An arginine stood on a strand of the target, a BLUF domain-containing protein from Aureimonas, offering a positive charge and hydrogen-bond donors beside a largely hydrophobic patch. A 68-residue helical minibinder was mutated against this site, each mutant being compared with the baseline, the best design up to that point. All structures, and all verdicts on whether a mutation strengthened, weakened or maintained binding, were computed rather than measured.

Target sequence: MLIRLTYASLLAHDCGPTCINDIVALSAPANQSRGITGVLAVDGERVLQILEGPKEAVVQLYEHIRKDDRHHGVVELDRAIIKAPHFEAWGMVKRSMADAVMLSETL

Starting binder: QTKAERYVEFAREILRYEEESARRAGDEAALRRVREDREELDRLAREYEESGDPAIYRAIIRRFLFNV

Predicted complex (target, then binder):
Amino acid sequence: MLIRLTYASLLAHDCGPTCINDIVALSAPANQSRGITGVLAVDGERVLQILEGPKEAVVQLYEHIRKDDRHHGVVELDRAIIKAPHFEAWGMVKRSMADAVMLSETL
Amino acid sequence: QTKAERYVEFAREILRYEEESARRAGDEAALRRVREDREELDRLAREYEESGDPAIYRAIIRRFLFNV
Repeated sequence: MLIRLTYASLLAHDCGPTCINDIVALSAPANQSRGITGVLAVDGERVLQILEGPKEAVVQLYEHIRKDDRHHGVVELDRAIIKAPHFEAWGMVKRSMADAVMLSETL
Repeated sequence: QTKAERYVEFAREILRYEEESARRAGDEAALRRVREDREELDRLAREYEESGDPAIYRAIIRRFLFNV
């Protein structure tokens, strides 16, 4: 069963924009091997991420992301069962915050 | 919990973060802005609960969440 999960969070004061890469495990091979794809946007301290993939893999990844103390205020904005992934074989793609918000509203 | 309630929840996290930053900097003007924004967010959230008006939902997103 495939799901799409959208969450937002706030980077800790001492976590620069690049530390989010470590928090969200942006390694393309690891995400690809679990069938996880999606979008990441960072604007200042604000993070928006869309995760697509098998439910168990997405939920396990999200639980690890939630527990990382380099960010806080983590809120699951949406979760839906999907028939097919929108973001196919590109892994985790970085987008502008404007693009990611538009995607979260249309998908 | 509705999608709108989740966006309000995140907006409150943003305001908490901004309050913390303002306190660290000793920035009284920023603290006043946070209080005003919190009051406005509370008003918008109540208005949305009463009407379901999508314009209110979009105002919350634009004003408080993502500056888009």

The binder's first helix lay across the target's strands, with Phe10 on the hydrophobic patch and Glu18 in a salt bridge to that arginine, Arg46. The end of its third helix met Arg46 through backbone hydrogen bonds, and its tail reached the target's Met97 and Val101.

The first mutation, F10L, was predicted to be damaging. The phenylalanine had rested against the target's Ala8, Ser9, Leu10 and Val75, whereas the mutant could not be placed reliably. Leucine, although hydrophobic, probably covered too little of this surface.

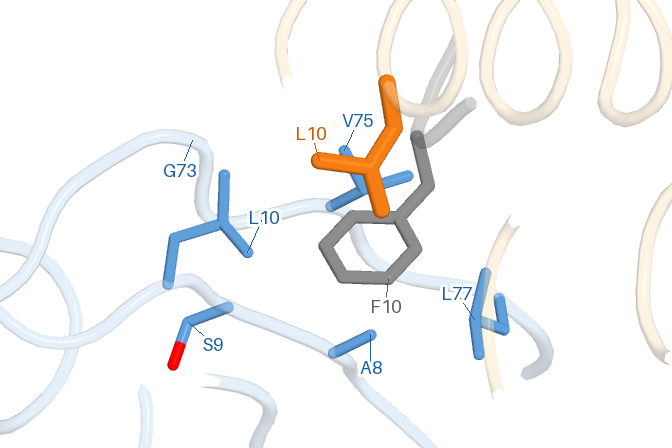
F10L, with the old side chain in gray, the new one in orange, and target residues including Ala8, Leu10 and Val75 in blue. Throughout, dashed lines are the polar contacts of just the one model drawn; the text follows the consensus of the predictions, so the two can differ.

L65M, at the end of the third helix, gave a predicted gain. Methionine kept the backbone hydrogen bond to target Arg46 and also reached target Leu77, although binder Phe66 left target Ala8. The longer, flexible chain may have fitted better, and this mutant became the baseline.

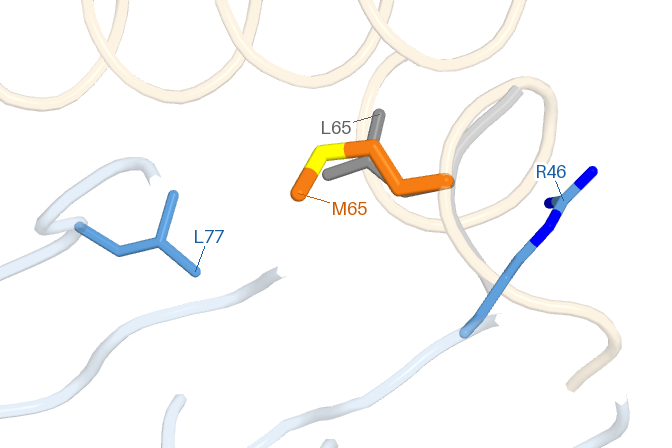
L65M beside target Arg46 and Leu77.

In the first helix, Y17I brought a predicted loss. Tyrosine had lain against the target's Leu10, His13 and Glu45, while isoleucine met Leu10 and His72. A short, β-branched side chain may have suited this partly polar edge poorly.

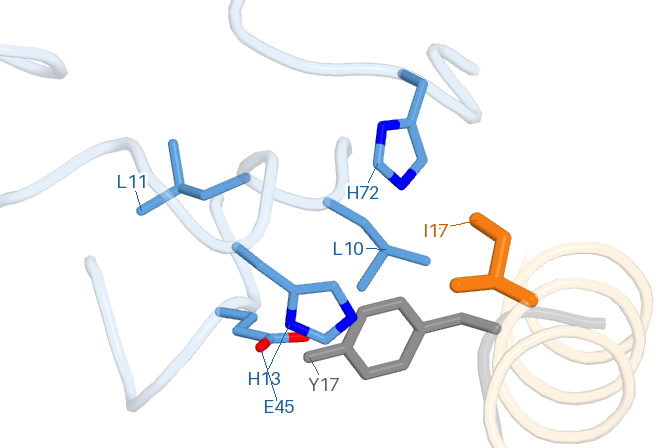
Y17I with target Leu10, His13, Glu45 and His72.

E20D, a turn further along, was predicted to be tolerated. The baseline's glutamate had no persistent partner, and aspartate formed a hydrogen bond to target His13. The bond brought no evident benefit, so Glu20 stayed.

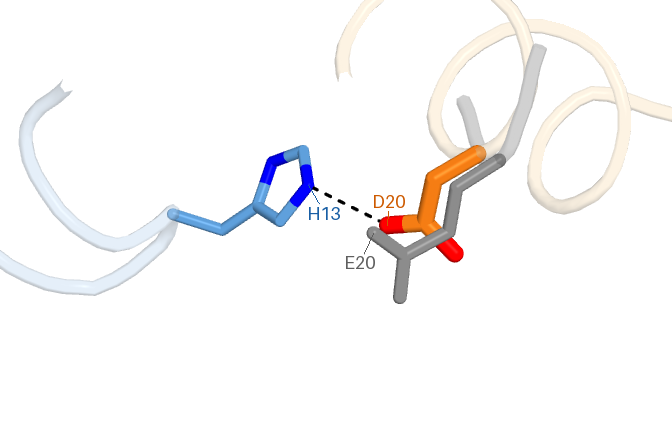
E20D beside target His13.

A large predicted loss followed F10R. The ring's contacts with the target's strands gave way to a complex with no dependable arrangement, plausibly because burying a charge against hydrophobic side chains is costly.

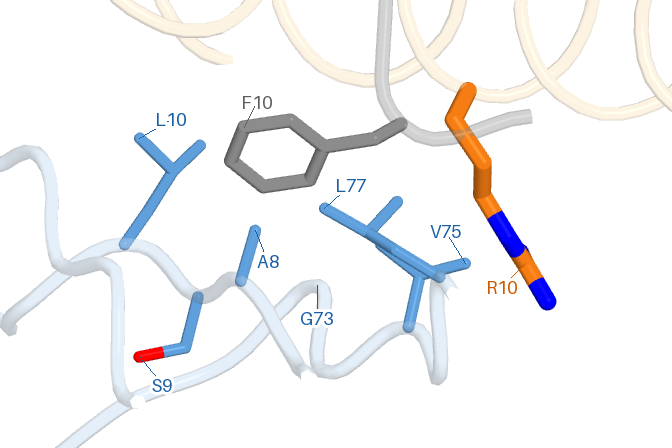
F10R with target Ala8, Ser9, Leu10 and Val75.

I14V, in the first helix, was predicted to be advantageous. Valine, a carbon smaller, still touched the target's Leu10 and Arg46. Elsewhere, binder Arg24 met target His13, and binder Phe66 regained target Ala8. Less bulk perhaps let the helix settle more comfortably, and the mutation joined L65M in the baseline.

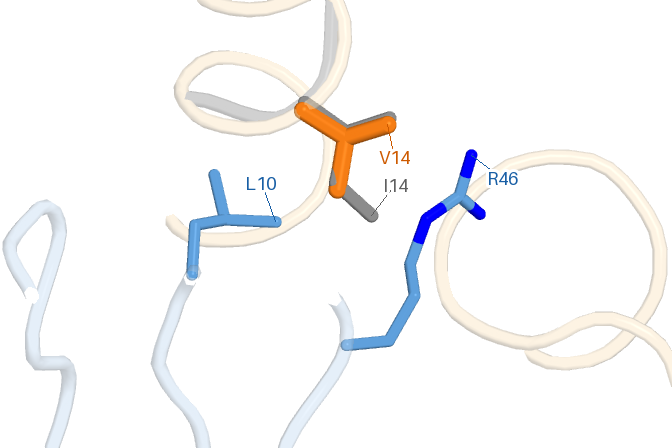
I14V beside target Leu10 and Arg46.

At the binder's amino terminus, Q1M produced a predicted loss. Neither residue made lasting contact with the target, so the contacts left this result unexplained.

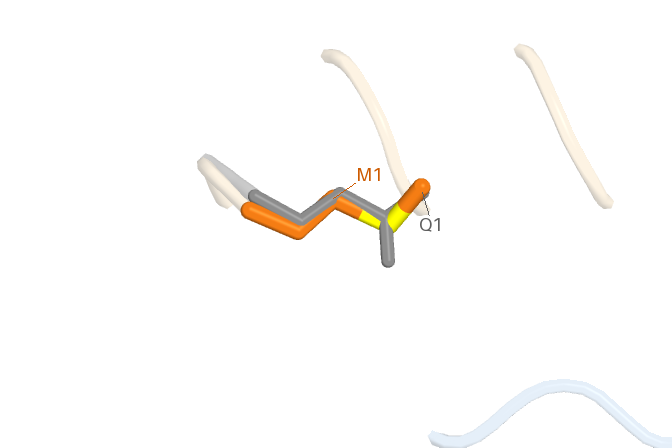
Q1M, with no target residue near enough to be drawn.

F64K, in the third helix, left predicted binding about the same. Phenylalanine and lysine each only grazed target Arg46, suggesting that the ring added little to the interface. The baseline was unchanged.

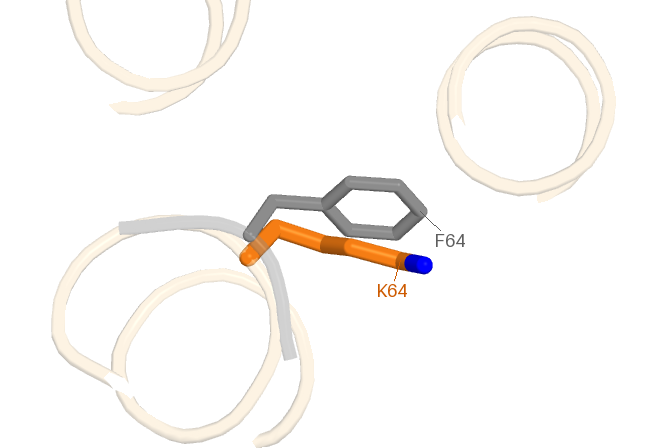
F64K, with no target residue close enough to show.

E13D was predicted to be severely damaging. Glutamate, in the first helix, had leaned on target Gly73, but the shorter aspartate merely brushed Gly73 and Leu10. Binder Arg6 and Glu9 lost their packing against target Leu77 and Val75, respectively, and binder Glu18 came near the like-charged target Glu45. Since the mutation preserved charge, reach or glutamate's greater preference for helices probably mattered.

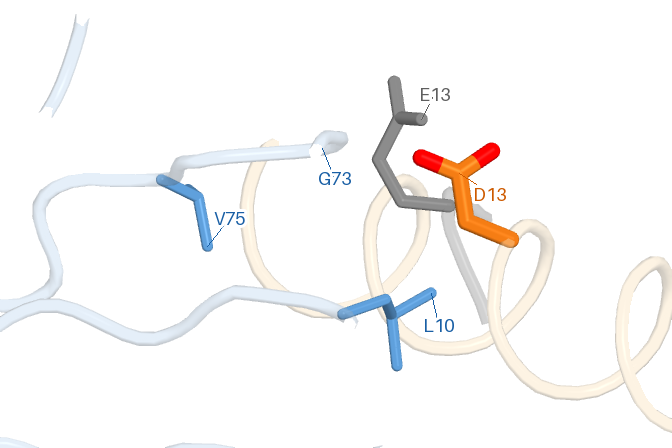
E13D with target Leu10, Gly73 and Val75.

For F10I, the prediction was a large loss. Without the ring against the target's strands, the binder again had no trustworthy placement. Together with the leucine and arginine mutants, this suggested a need for a broad, flat side chain, beyond hydrophobicity alone.

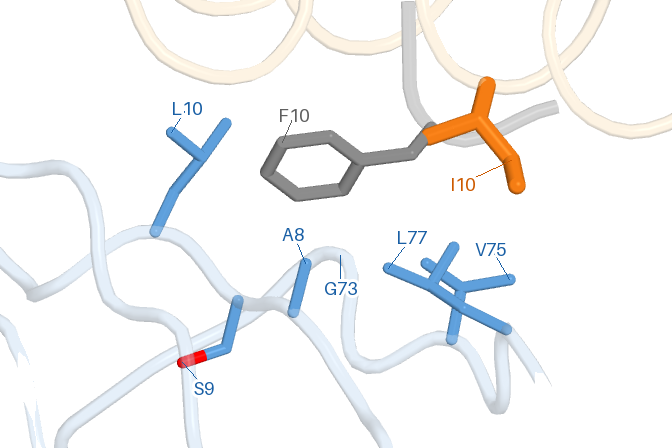
F10I with target Ala8, Ser9, Leu10 and Val75.

M65Q was predicted to be damaging. Glutamine preserved the backbone hydrogen bond to target Arg46 but gave up the contact with target Leu77. The two side chains are similar in length, which pointed to methionine's nonpolar character as the useful feature.

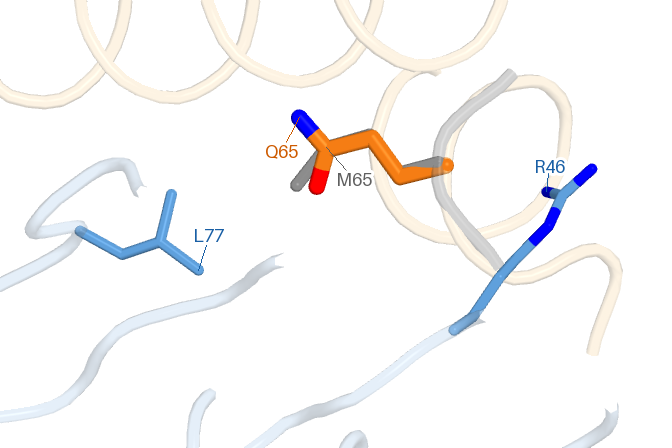
M65Q beside target Arg46 and Leu77.

F64A yielded a predicted gain. Where phenylalanine had skimmed target Arg46, alanine formed a backbone hydrogen bond to it. Binder Met65 surrendered its own bond to Arg46 and its contact with target Leu77, lying instead against the target's Ala8, Leu48, Met97 and Val101. Binder Glu18 lost its salt bridge to Arg46, while binder Lys3 gained hydrogen bonds to target Ser104 and a salt bridge with target Glu105. Removing the ring apparently allowed the binder to reseat itself, and F64A was carried forward into the baseline.

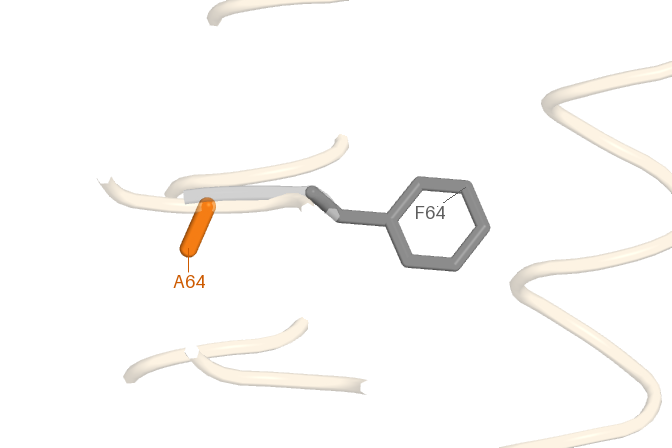
F64A, with no target residue near enough to appear.

Repeated on this baseline, M65Q again gave a predicted loss. Glutamine abandoned methionine's hydrophobic cluster to lie against target Arg46 and form a backbone hydrogen bond with it, while binder Val14 and Ala64 lost their contacts with that arginine. Binder Phe66 moved onto the target's Ala8 and Leu48, but this seemingly did not compensate.

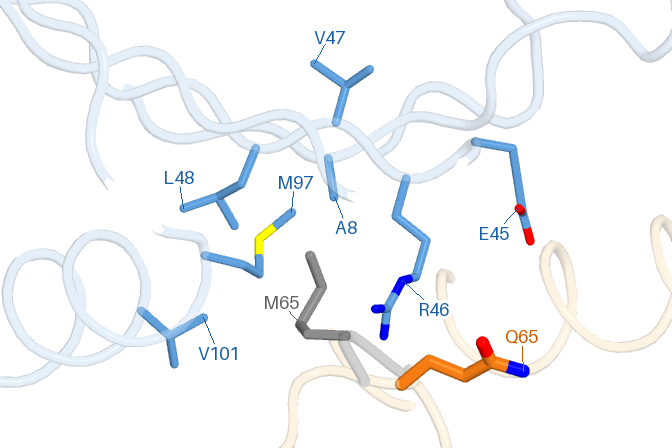
M65Q with target Ala8, Arg46, Leu48, Met97 and Val101.

Y17E was predicted to be tolerated. Tyrosine had covered the target's Leu10, His13, Glu45 and His72 and hydrogen-bonded to His13. Glutamate instead bonded to His72, and binder Lys3 picked up target Leu77. These contacts may have offset the missing ring, but Tyr17 remained in the baseline.

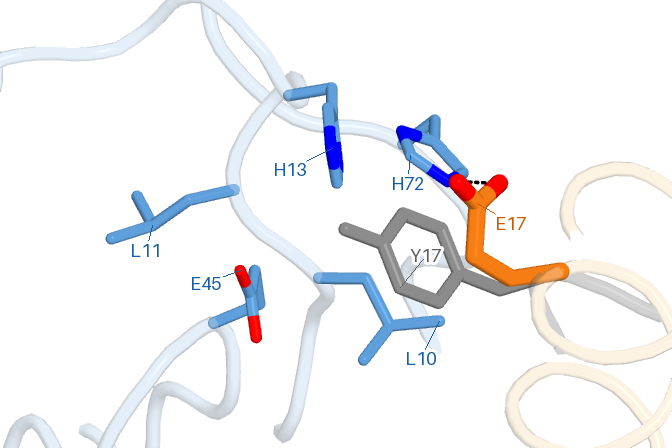
Y17E with target Leu10, His13, Glu45 and His72.

Near the start of the first helix, Y7I caused a large predicted loss. Isoleucine still touched target Leu77 but could not supply tyrosine's hydrogen bond to target Glu105. Binder Lys3 also lost its salt bridge to Glu105 and a hydrogen bond to target Ser104. Although binder Glu18 recovered its salt bridge, disruption of this polar network probably outweighed it.

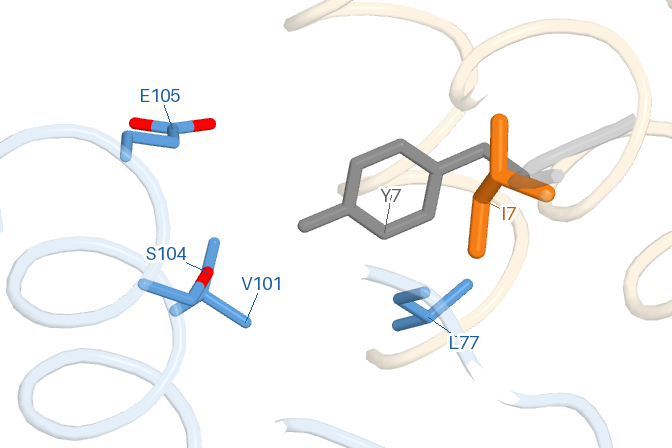
Y7I with target Leu77, Val101, Ser104 and Glu105.

R63K, in the third helix, made little predicted difference and was not retained. Both side chains were positive and made only glancing contact with target Arg46, consistent with a peripheral role.

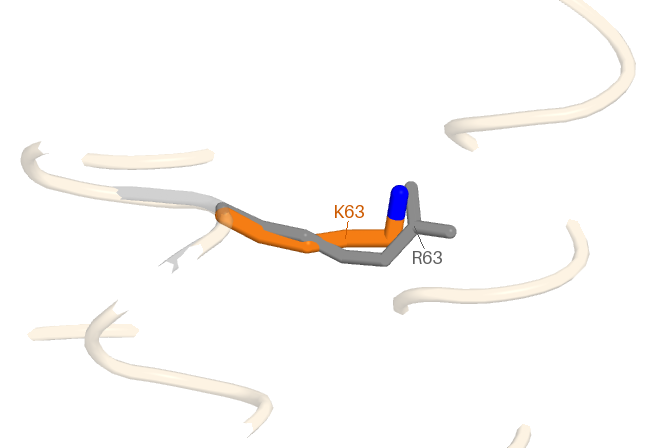
R63K, with no target residue close enough to be drawn.

Y17M was predicted to be tolerated. Methionine kept contact with the target's Leu10, Glu45 and His72 but not His13, and binder Arg63 gained a backbone hydrogen bond to target Arg46. The mutant was not adopted. Like glutamate, methionine lacks β-branching, which may explain why both fared better than isoleucine, though isoleucine was tested on an earlier baseline.

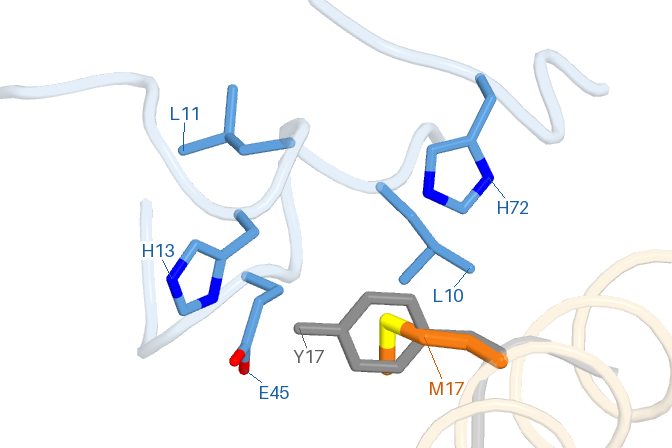
Y17M with target Leu10, His13, Glu45 and His72.

With M65N came a predicted loss. Asparagine rested on target Arg46 instead of the hydrophobic cluster, and binder Ala64 lost its backbone bond to that arginine even as binder Glu18 regained its salt bridge. As with glutamine, a polar amide seemed a poor substitute for methionine.

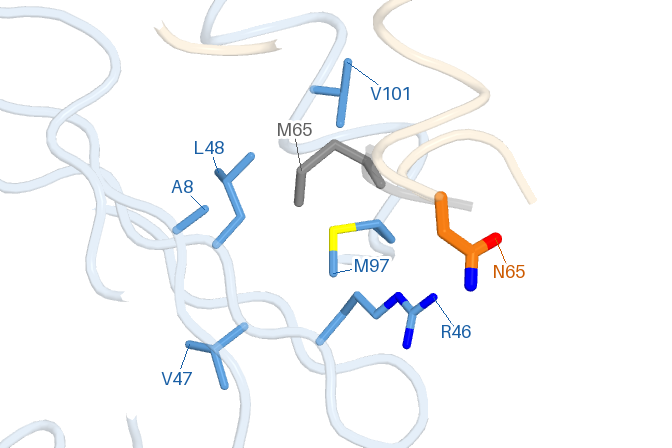
M65N with target Ala8, Arg46, Leu48, Met97 and Val101.

The best design overall combined I14V, F64A and L65M. It showed a large predicted gain over the starting binder, and its interface was modelled with confidence.

Final binder: QTKAERYVEFAREVLRYEEESARRAGDEAALRRVREDREELDRLAREYEESGDPAIYRAIIRRAMFNV

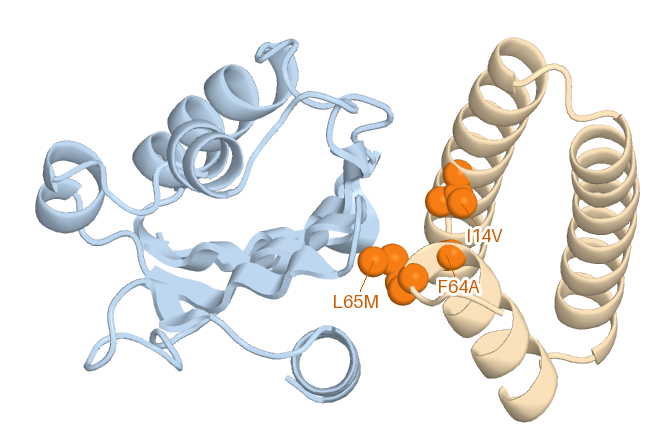
The final complex, with the target in pale blue, the binder in pale orange, and the side chains changed by I14V, F64A and L65M as orange spheres.

The predictions favored a binder with two hydrophobic anchors: the ring of Phe10 on the target's Ala8, Ser9, Leu10 and Val75, and the flexible Met65 among the target's Ala8, Leu48, Met97 and Val101. Around these, they favored binder Tyr7, which joined packing on target Leu77 with a hydrogen bond to target Glu105, and the full length of binder Glu13 against target Gly73. Near target Arg46, smaller binder residues were preferred, with Val14 supplying packing and Ala64 a backbone hydrogen bond, while the salt bridge to this arginine appeared dispensable. Binder position 17 accepted tyrosine, glutamate or methionine, and positions 20 and 63 accepted exchanges that preserved charge. The predictions argued against aliphatic or charged replacements at binder position 10, polar amides at 65, isoleucine at 7 or 17, aspartate at 13 and, for no evident reason, methionine at 1.